Changes to a minibinder against single-stranded DNA-binding protein

Target sequence: MSINVIVASGNIGKDAEQRWTQNQKCIASFSLPVKQGFGEREKTSWVKCMLFGAKAEKLPQYLTKGIKVTVTGEFVMEEWTDQNGGKRSQPVIIVNDIDFGSSGNKQATQQHSEPEPDYDPSIPF

Starting binder, 87 residues: GGPVDFAGMTVAELADYFAEEVRRIAEEKGYPAPAEIAENIRRIFARYDLETAIGFIWWTYYDFVDLDDDFIDYMYDSAEEFLAHNQ

Predicted complex (target, then binder):
Amino acid sequence: MSINVIVASGNIGKDAEQRWTQNQKCIASFSLPVKQGFGEREKTSWVKCMLFGAKAEKLPQYLTKGIKVTVTGEFVMEEWTDQNGGKRSQPVIIVNDIDFGSSGNKQATQQHSEPEPDYDPSIPF
Amino acid sequence: GGPVDFAGMTVAELADYFAEEVRRIAEEKGYPAPAEIAENIRRIFARYDLETAIGFIWWTYYDFVDLDDDFIDYMYDSAEEFLAHNQ
């Protein structure tokens, strides 16, 4: 058993995508631009963030173009053979948690007393 | 797929079943490398739990193999049945 934890931040370039099955299984995905380096050596790596279960059901409505998020999760390099026979790879984060901007502390810290009936509008568990 | 008895299967056997189903779909749709898709699916199931693996298959092949939404539902339903019998 090994440790696999990644933490990355970025501004989402497009709205998250969400799909449902007829049995109400849900997945969602968004691309996160992760910057590395400084100045002229700065590079942006686009990482595919995958959401499953309750996170995939609830969070995409808040994962809109331009919003800044910080994700935690597990890193994996997805590999496949495309329709032309080419070998492809893509960096992926299997998301555990998402933090929205720097001011969304109500659910993570739980000092919010807002009467909003949905209590956890965008906070995973 | 048809009626499959998931009780007693290993994850590897279920993965092989799904890999061959996607291979058949890819052949029917004229995808040029269906055997390589099947091998890739087996690798995905070897690396992830069932629900994560199905999600990766869905997103990896959605745009260019055009997997039927009914088949995606079938994979998730079959995995749920498998887990219910093998937990």

The site on the target consists mostly of strands, where hydrophobic Ile27, Met50, Trp80 and Ile94 lie among charged Arg19, Lys48 and Glu78. Target loops contribute Asn23, Phe52 and Gln83. All structures and binding effects described here are computed, not measured in a laboratory. Each design is made from, and compared with, the best so far, called the working design.

1. Binder phenylalanine 56 changes to methionine and phenylalanine 64 to glutamate. Phe56, in helix 3, touches target Met50, Glu78, Val92 and Ile94; Phe64, in a loop, touches target Trp80, Asp82 and Gln83. Predicted binding improves, and this becomes the working design. Met56 lies against target Phe52 and Glu78, while Glu64 adds hydrogen bonds to target Trp80 and the Gln83 backbone. These bonds may help, but neither change is tested alone.

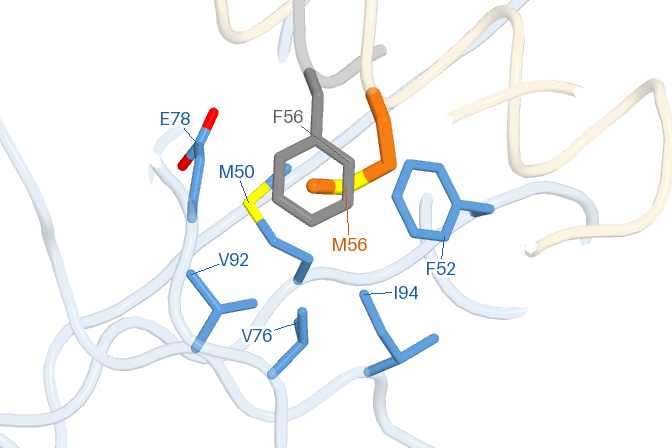
Phenylalanine 56 to methionine near target Met50, Phe52, Glu78 and Ile94, with the old side chain gray, the new orange and target residues blue. Each close-up shows one of several predicted models, with close polar atoms joined by dashes; the discussion ignores those that don't recur across predictions.

2. The binder is altered by changing glutamate 64 to lysine and aspartate 73 to tyrosine. Glu64 makes the bonds just described, and Asp73, in helix 4, hydrogen-bonds to target Thr21 and the Asn23 backbone. The modelled grip loosens, and both changes are dropped. Lys64 pairs with target Glu78 and Tyr73 meets target Gln22 and Asn23, apparently without making up for the lost side-chain hydrogen bonds.

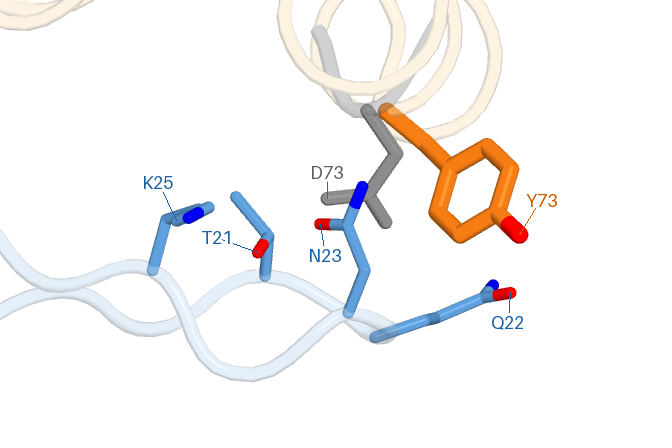
Aspartate 73 to tyrosine, with target Thr21, Gln22 and Asn23.

3. Binder tryptophan 58, in helix 3, changes to methionine. Its ring spans target Arg19, Trp20, Thr21, Lys25, Cys26 and Ile27. Once the change is made, the predicted interaction is severely undermined, so Trp58 stays. No reliable bound arrangement emerges; a thin, flexible chain probably cannot cover so broad a patch.

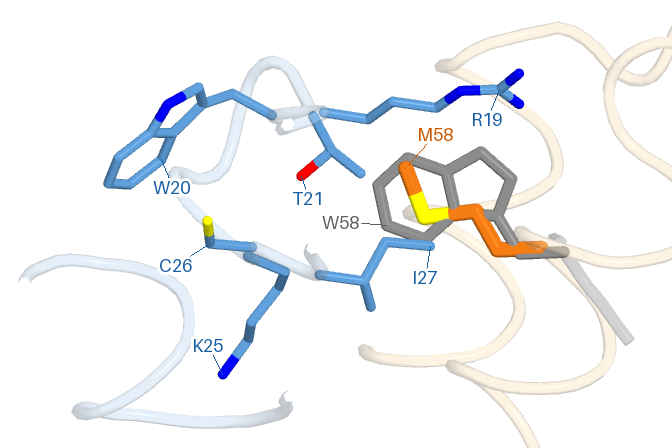
Tryptophan 58 to methionine, with target Arg19, Trp20 and Ile27.

4. In binder helix 4, aspartate 69 changes to asparagine and aspartate 73 to glutamine. Asp69 grazes target Trp20 and Thr21, and Asp73 bonds to target Thr21 and Asn23. The modelled variant seems to bind far less strongly and is discarded. Asn69 remains peripheral and Gln73 keeps the hydrogen bonds, although binder Glu64 loses target Trp80. The contacts do not readily explain so large a drop.

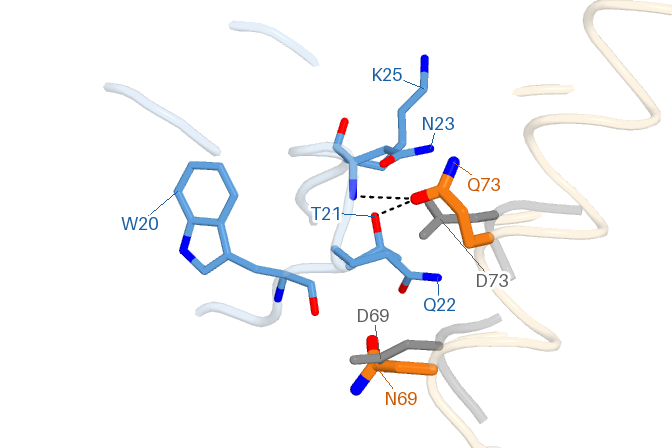
Aspartate 69 to asparagine and aspartate 73 to glutamine, with target Trp20, Thr21 and Asn23.

5. Binder tyrosine 31 changes to threonine. From its loop, Tyr31 lies along target Thr81, Asp82 and Gln83 and hydrogen-bonds to the Thr81 backbone. The change greatly weakens predicted binding and is not kept. The binder cannot be placed with confidence, plausibly because threonine has neither the ring's surface nor its reach.

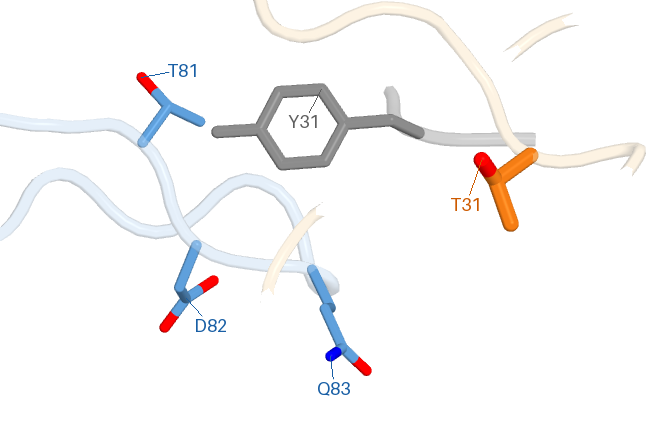
Tyrosine 31 to threonine, overlaid on the working design's pose, with target Thr81, Asp82 and Gln83.

6. Binder glutamate 36, in helix 2, changes to lysine. Glu36 hydrogen-bonds to target Thr81 and forms a salt bridge with target Lys87. The predicted effect is to reduce binding, so Glu36 stays. Lys36 only brushes target Thr81, and the likely cost is losing both polar links with the charge reversal.

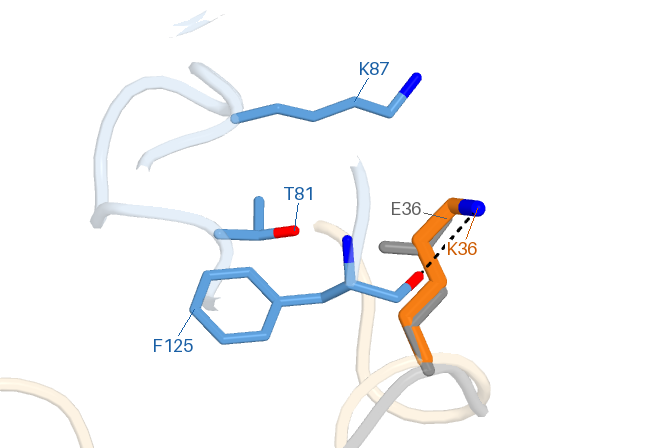
Glutamate 36 to lysine, with target Thr81 and Lys87.

7. Binder aspartate 77, in helix 4 and just within reach of target Asn23, changes to glycine. Predicted binding is about unchanged, and the working design stands. Gly77 makes no lasting target contact, suggesting that the aspartate's light touch contributes little.

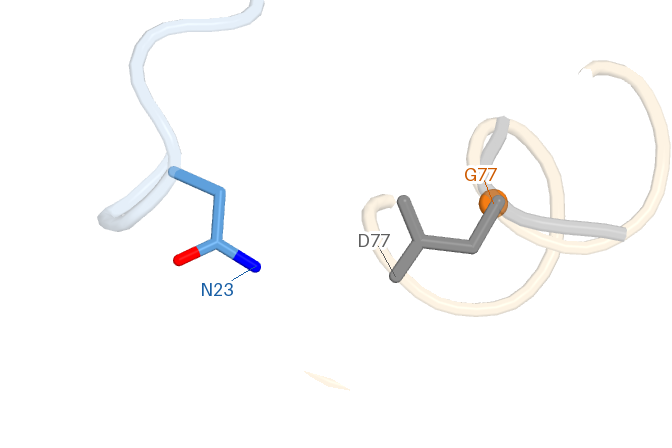
Aspartate 77 to glycine, with target Asn23.

8. The binder is altered by changing tyrosine 48, a loop residue resting on target Ile94, to methionine. Its computed grip loosens sharply, and Tyr48 is retained. There is no dependable complex to inspect, but hydrophobic character alone appears insufficient here.

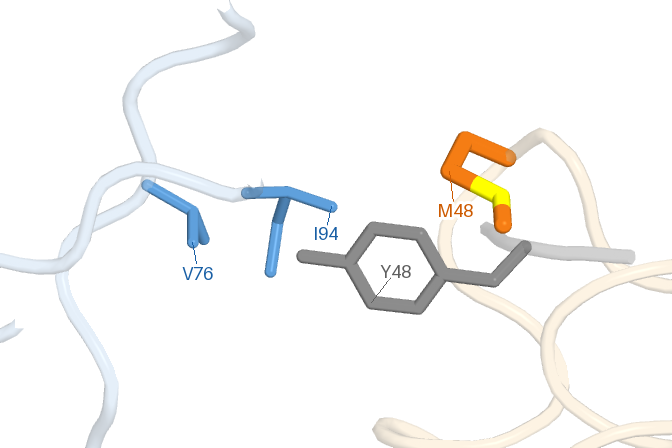
Tyrosine 48 to methionine, overlaid on the working design's pose, with target Val76 and Ile94.

9. Binder proline 32, in a loop against target Gln83, changes to threonine. With this change the predicted interaction is undermined, so Pro32 stays. Thr32 bonds to the target Gly85 backbone, but hydrogen bonds from binder Tyr31 to target Thr81 and binder Glu64 to target Trp80 disappear. Proline's rigidity may hold this region in register.

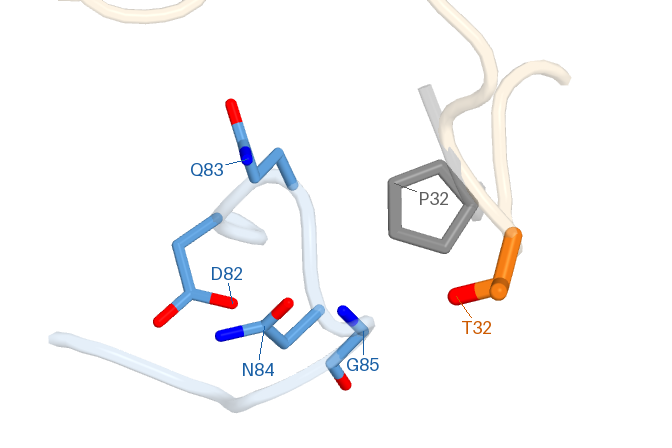
Proline 32 to threonine, with target Gln83, Asn84 and Gly85.

10. Binder threonine 52, in helix 3 against target Phe52, changes to phenylalanine. The modelled variant appears to bind less strongly and is set aside. The new ring finds no additional partner, while binder Glu64 loses its bond to target Trp80 and sits near like-charged target Asp82. The extra bulk may shift how the binder sits.

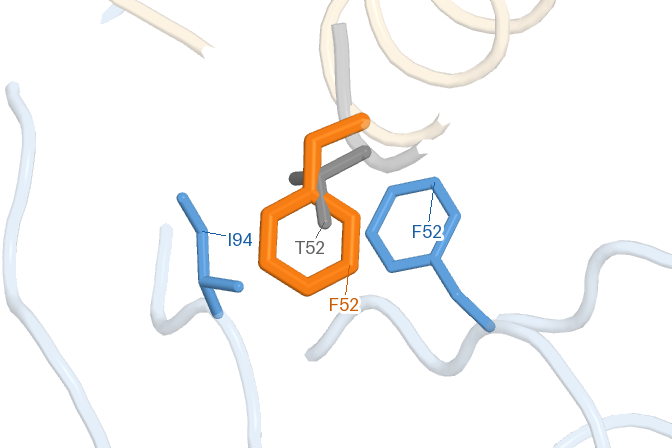
Binder threonine 52 to phenylalanine, with target Phe52 and Ile94.

11. Binder glutamate 64, hydrogen-bonded from its loop to target Trp80 and the Gln83 backbone, changes to tyrosine. This weakens predicted binding, and Glu64 stays. Tyr64 leans on target Trp80 and Asp82 but makes neither bond, suggesting that accepting hydrogen bonds matters more here than aromatic surface.

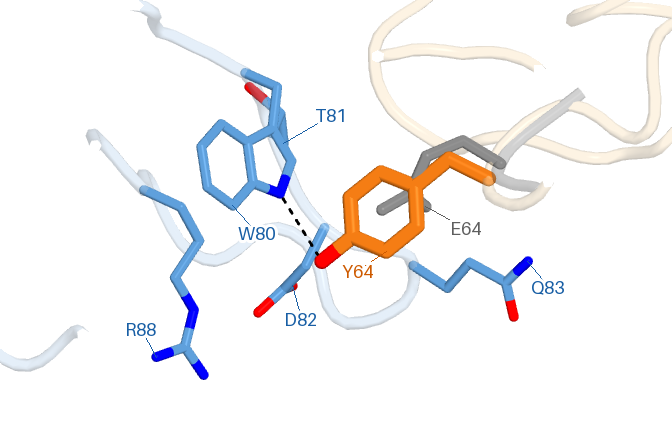
Glutamate 64 to tyrosine, with target Trp80, Asp82 and Gln83.

12. Binder tryptophan 59, in helix 3, changes to glutamate. Trp59 covers target Arg19, Ile27, Ser29, Lys48 and Met50. The computed effect is to improve binding, and Glu59 joins the working design. It touches target Met50 and forms a salt bridge with target Lys48. Matching the charge of this basic patch seems to outweigh the lost coverage.

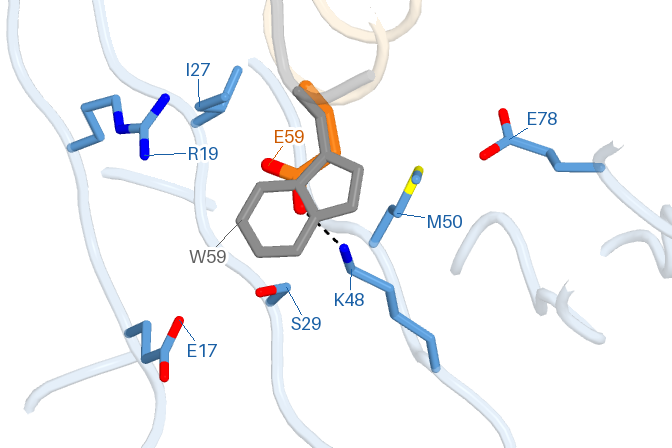
Tryptophan 59 to glutamate, with target Arg19, Ile27, Lys48 and Met50.

13. Binder tryptophan 58 changes to aspartate and glutamate 64 to phenylalanine. Trp58 covers the target strands around Trp20 and Ile27, and Glu64 meets target Trp80, Asp82 and Gln83. Predicted binding is much weaker, and neither change is kept. No trustworthy pose results. Losing the tryptophan could suffice, as in design 3, though position 64 may contribute.

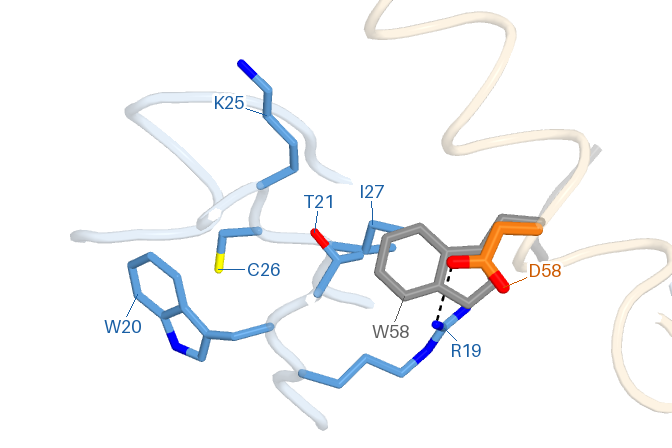
Tryptophan 58 to aspartate, with target Arg19, Trp20 and Ile27.

14. The binder is altered by changing isoleucine 44, a helix 2 residue without stable target contact, to tyrosine. Its predicted grip tightens, and the change is carried forward. Tyr44 touches and hydrogen-bonds to target Glu78, which also gains a salt bridge from binder Arg43. The longer, hydroxyl-tipped side chain probably crosses a gap that isoleucine cannot.

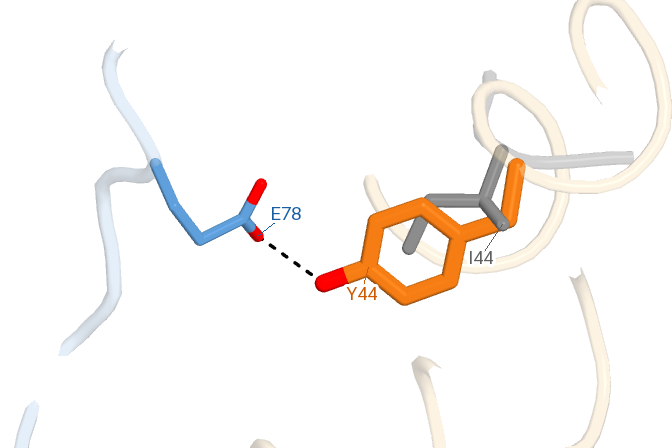
Isoleucine 44 to tyrosine, with target Glu78.

15. Binder alanine 33, in a loop touching target Thr81, changes to glutamine. After the change, the modelled interaction is essentially preserved, and Ala33 stays. Gln33 meets the same residue, so its extra length apparently offers little.

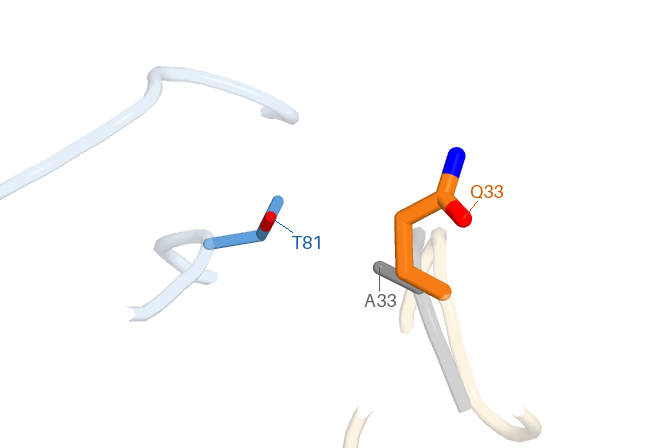
Alanine 33 to glutamine, with target Thr81.

16. Binder tyrosine 44, hydrogen-bonded to target Glu78, changes to glutamate. The variant is expected to bind less strongly and is dropped. Glu44 puts a negative charge beside target Glu78, and binder Tyr31 and Glu36 lose some contacts. Repulsion is the likely cause, despite a new salt bridge from binder Arg47 to target Glu78.

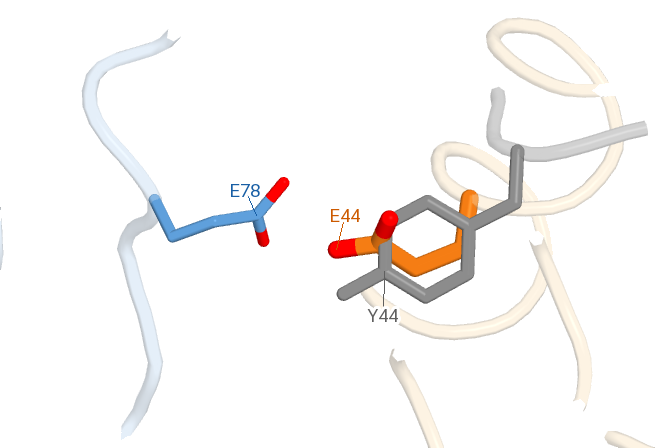
Tyrosine 44 to glutamate, with target Glu78.

17. Binder serine 78, in helix 4 with no persistent target contact, changes to alanine. This leaves predicted binding about the same, and Ser78 stays. Ala78 is also off the interface. The salt bridge from binder Arg43 to target Glu78 lapses, which suggests it is dispensable.

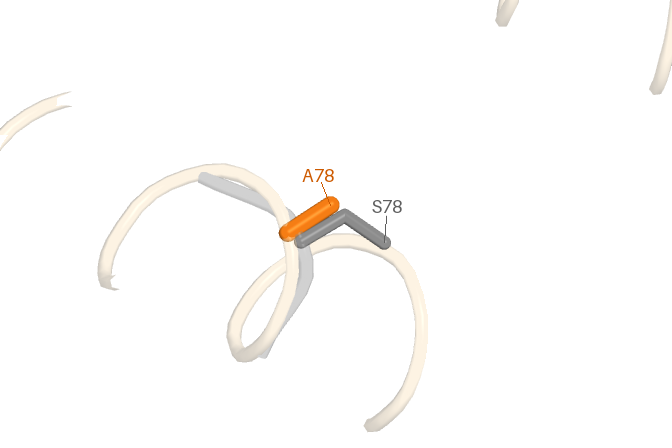
Serine 78 to alanine, with no target residue near enough to draw.

18. In the binder's loops, tyrosine 48 changes to arginine and aspartate 63 to glutamine. Tyr48 rests on target Ile94, and Asp63 pairs with target Arg19. Together they do essentially nothing to predicted binding and are not adopted. Arg48 still touches target Ile94 and adds a salt bridge to target Glu74, while Gln63 gives up the Arg19 pairing and only skims target Gln83. Gain and loss may cancel.

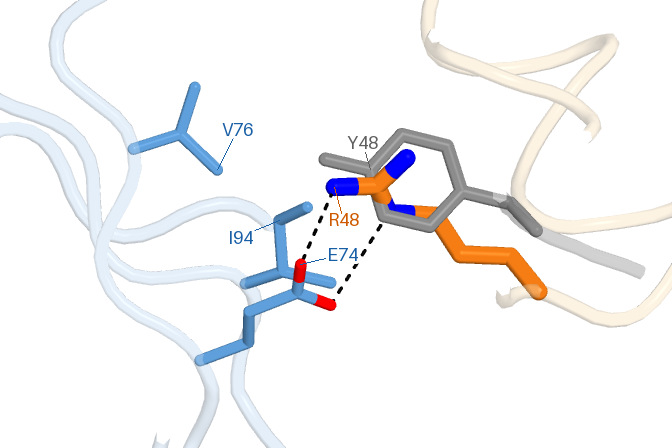
Tyrosine 48 to arginine, with target Glu74, Val76 and Ile94.

The best overall is design 14, which carries Tyr44, Met56, Glu59 and Glu64. It has a confidently modelled interface and is predicted to bind far better than the start.

Final sequence: GGPVDFAGMTVAELADYFAEEVRRIAEEKGYPAPAEIAENIRRYFARYDLETAIGMIWETYYDEVDLDDDFIDYMYDSAEEFLAHNQ

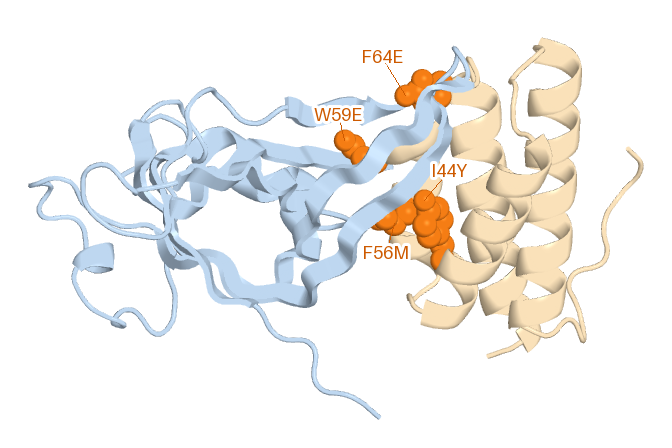
The final complex, with the target pale blue, the binder pale orange and side chains that differ from the start as orange spheres.

The predictions favor a binder anchored by large rings: Trp58 across the target strands around Trp20 and Ile27, and Tyr31 along target Thr81 to Gln83, with rigid Pro32 beside it. Binder position 48, over target Ile94, suits tyrosine, and arginine is tolerated in the one pairing tried.

Around these anchors, they favor polar groups matched to their partners: binder Glu36 for target Thr81 and Lys87, Glu59 for target Lys48, Tyr44 for target Glu78, and Glu64 for target Trp80 and Gln83. Binder Met56 fits against target Met50 and Phe52, though its separate contribution is unknown. The changes tried at binder positions 33, 77 and 78 matter little.

The predictions disfavor shrinking the anchors, lysine at binder position 36, an acid at 44, aromatic bulk at 52 or 64, and neutralizing Asp69 and Asp73 together.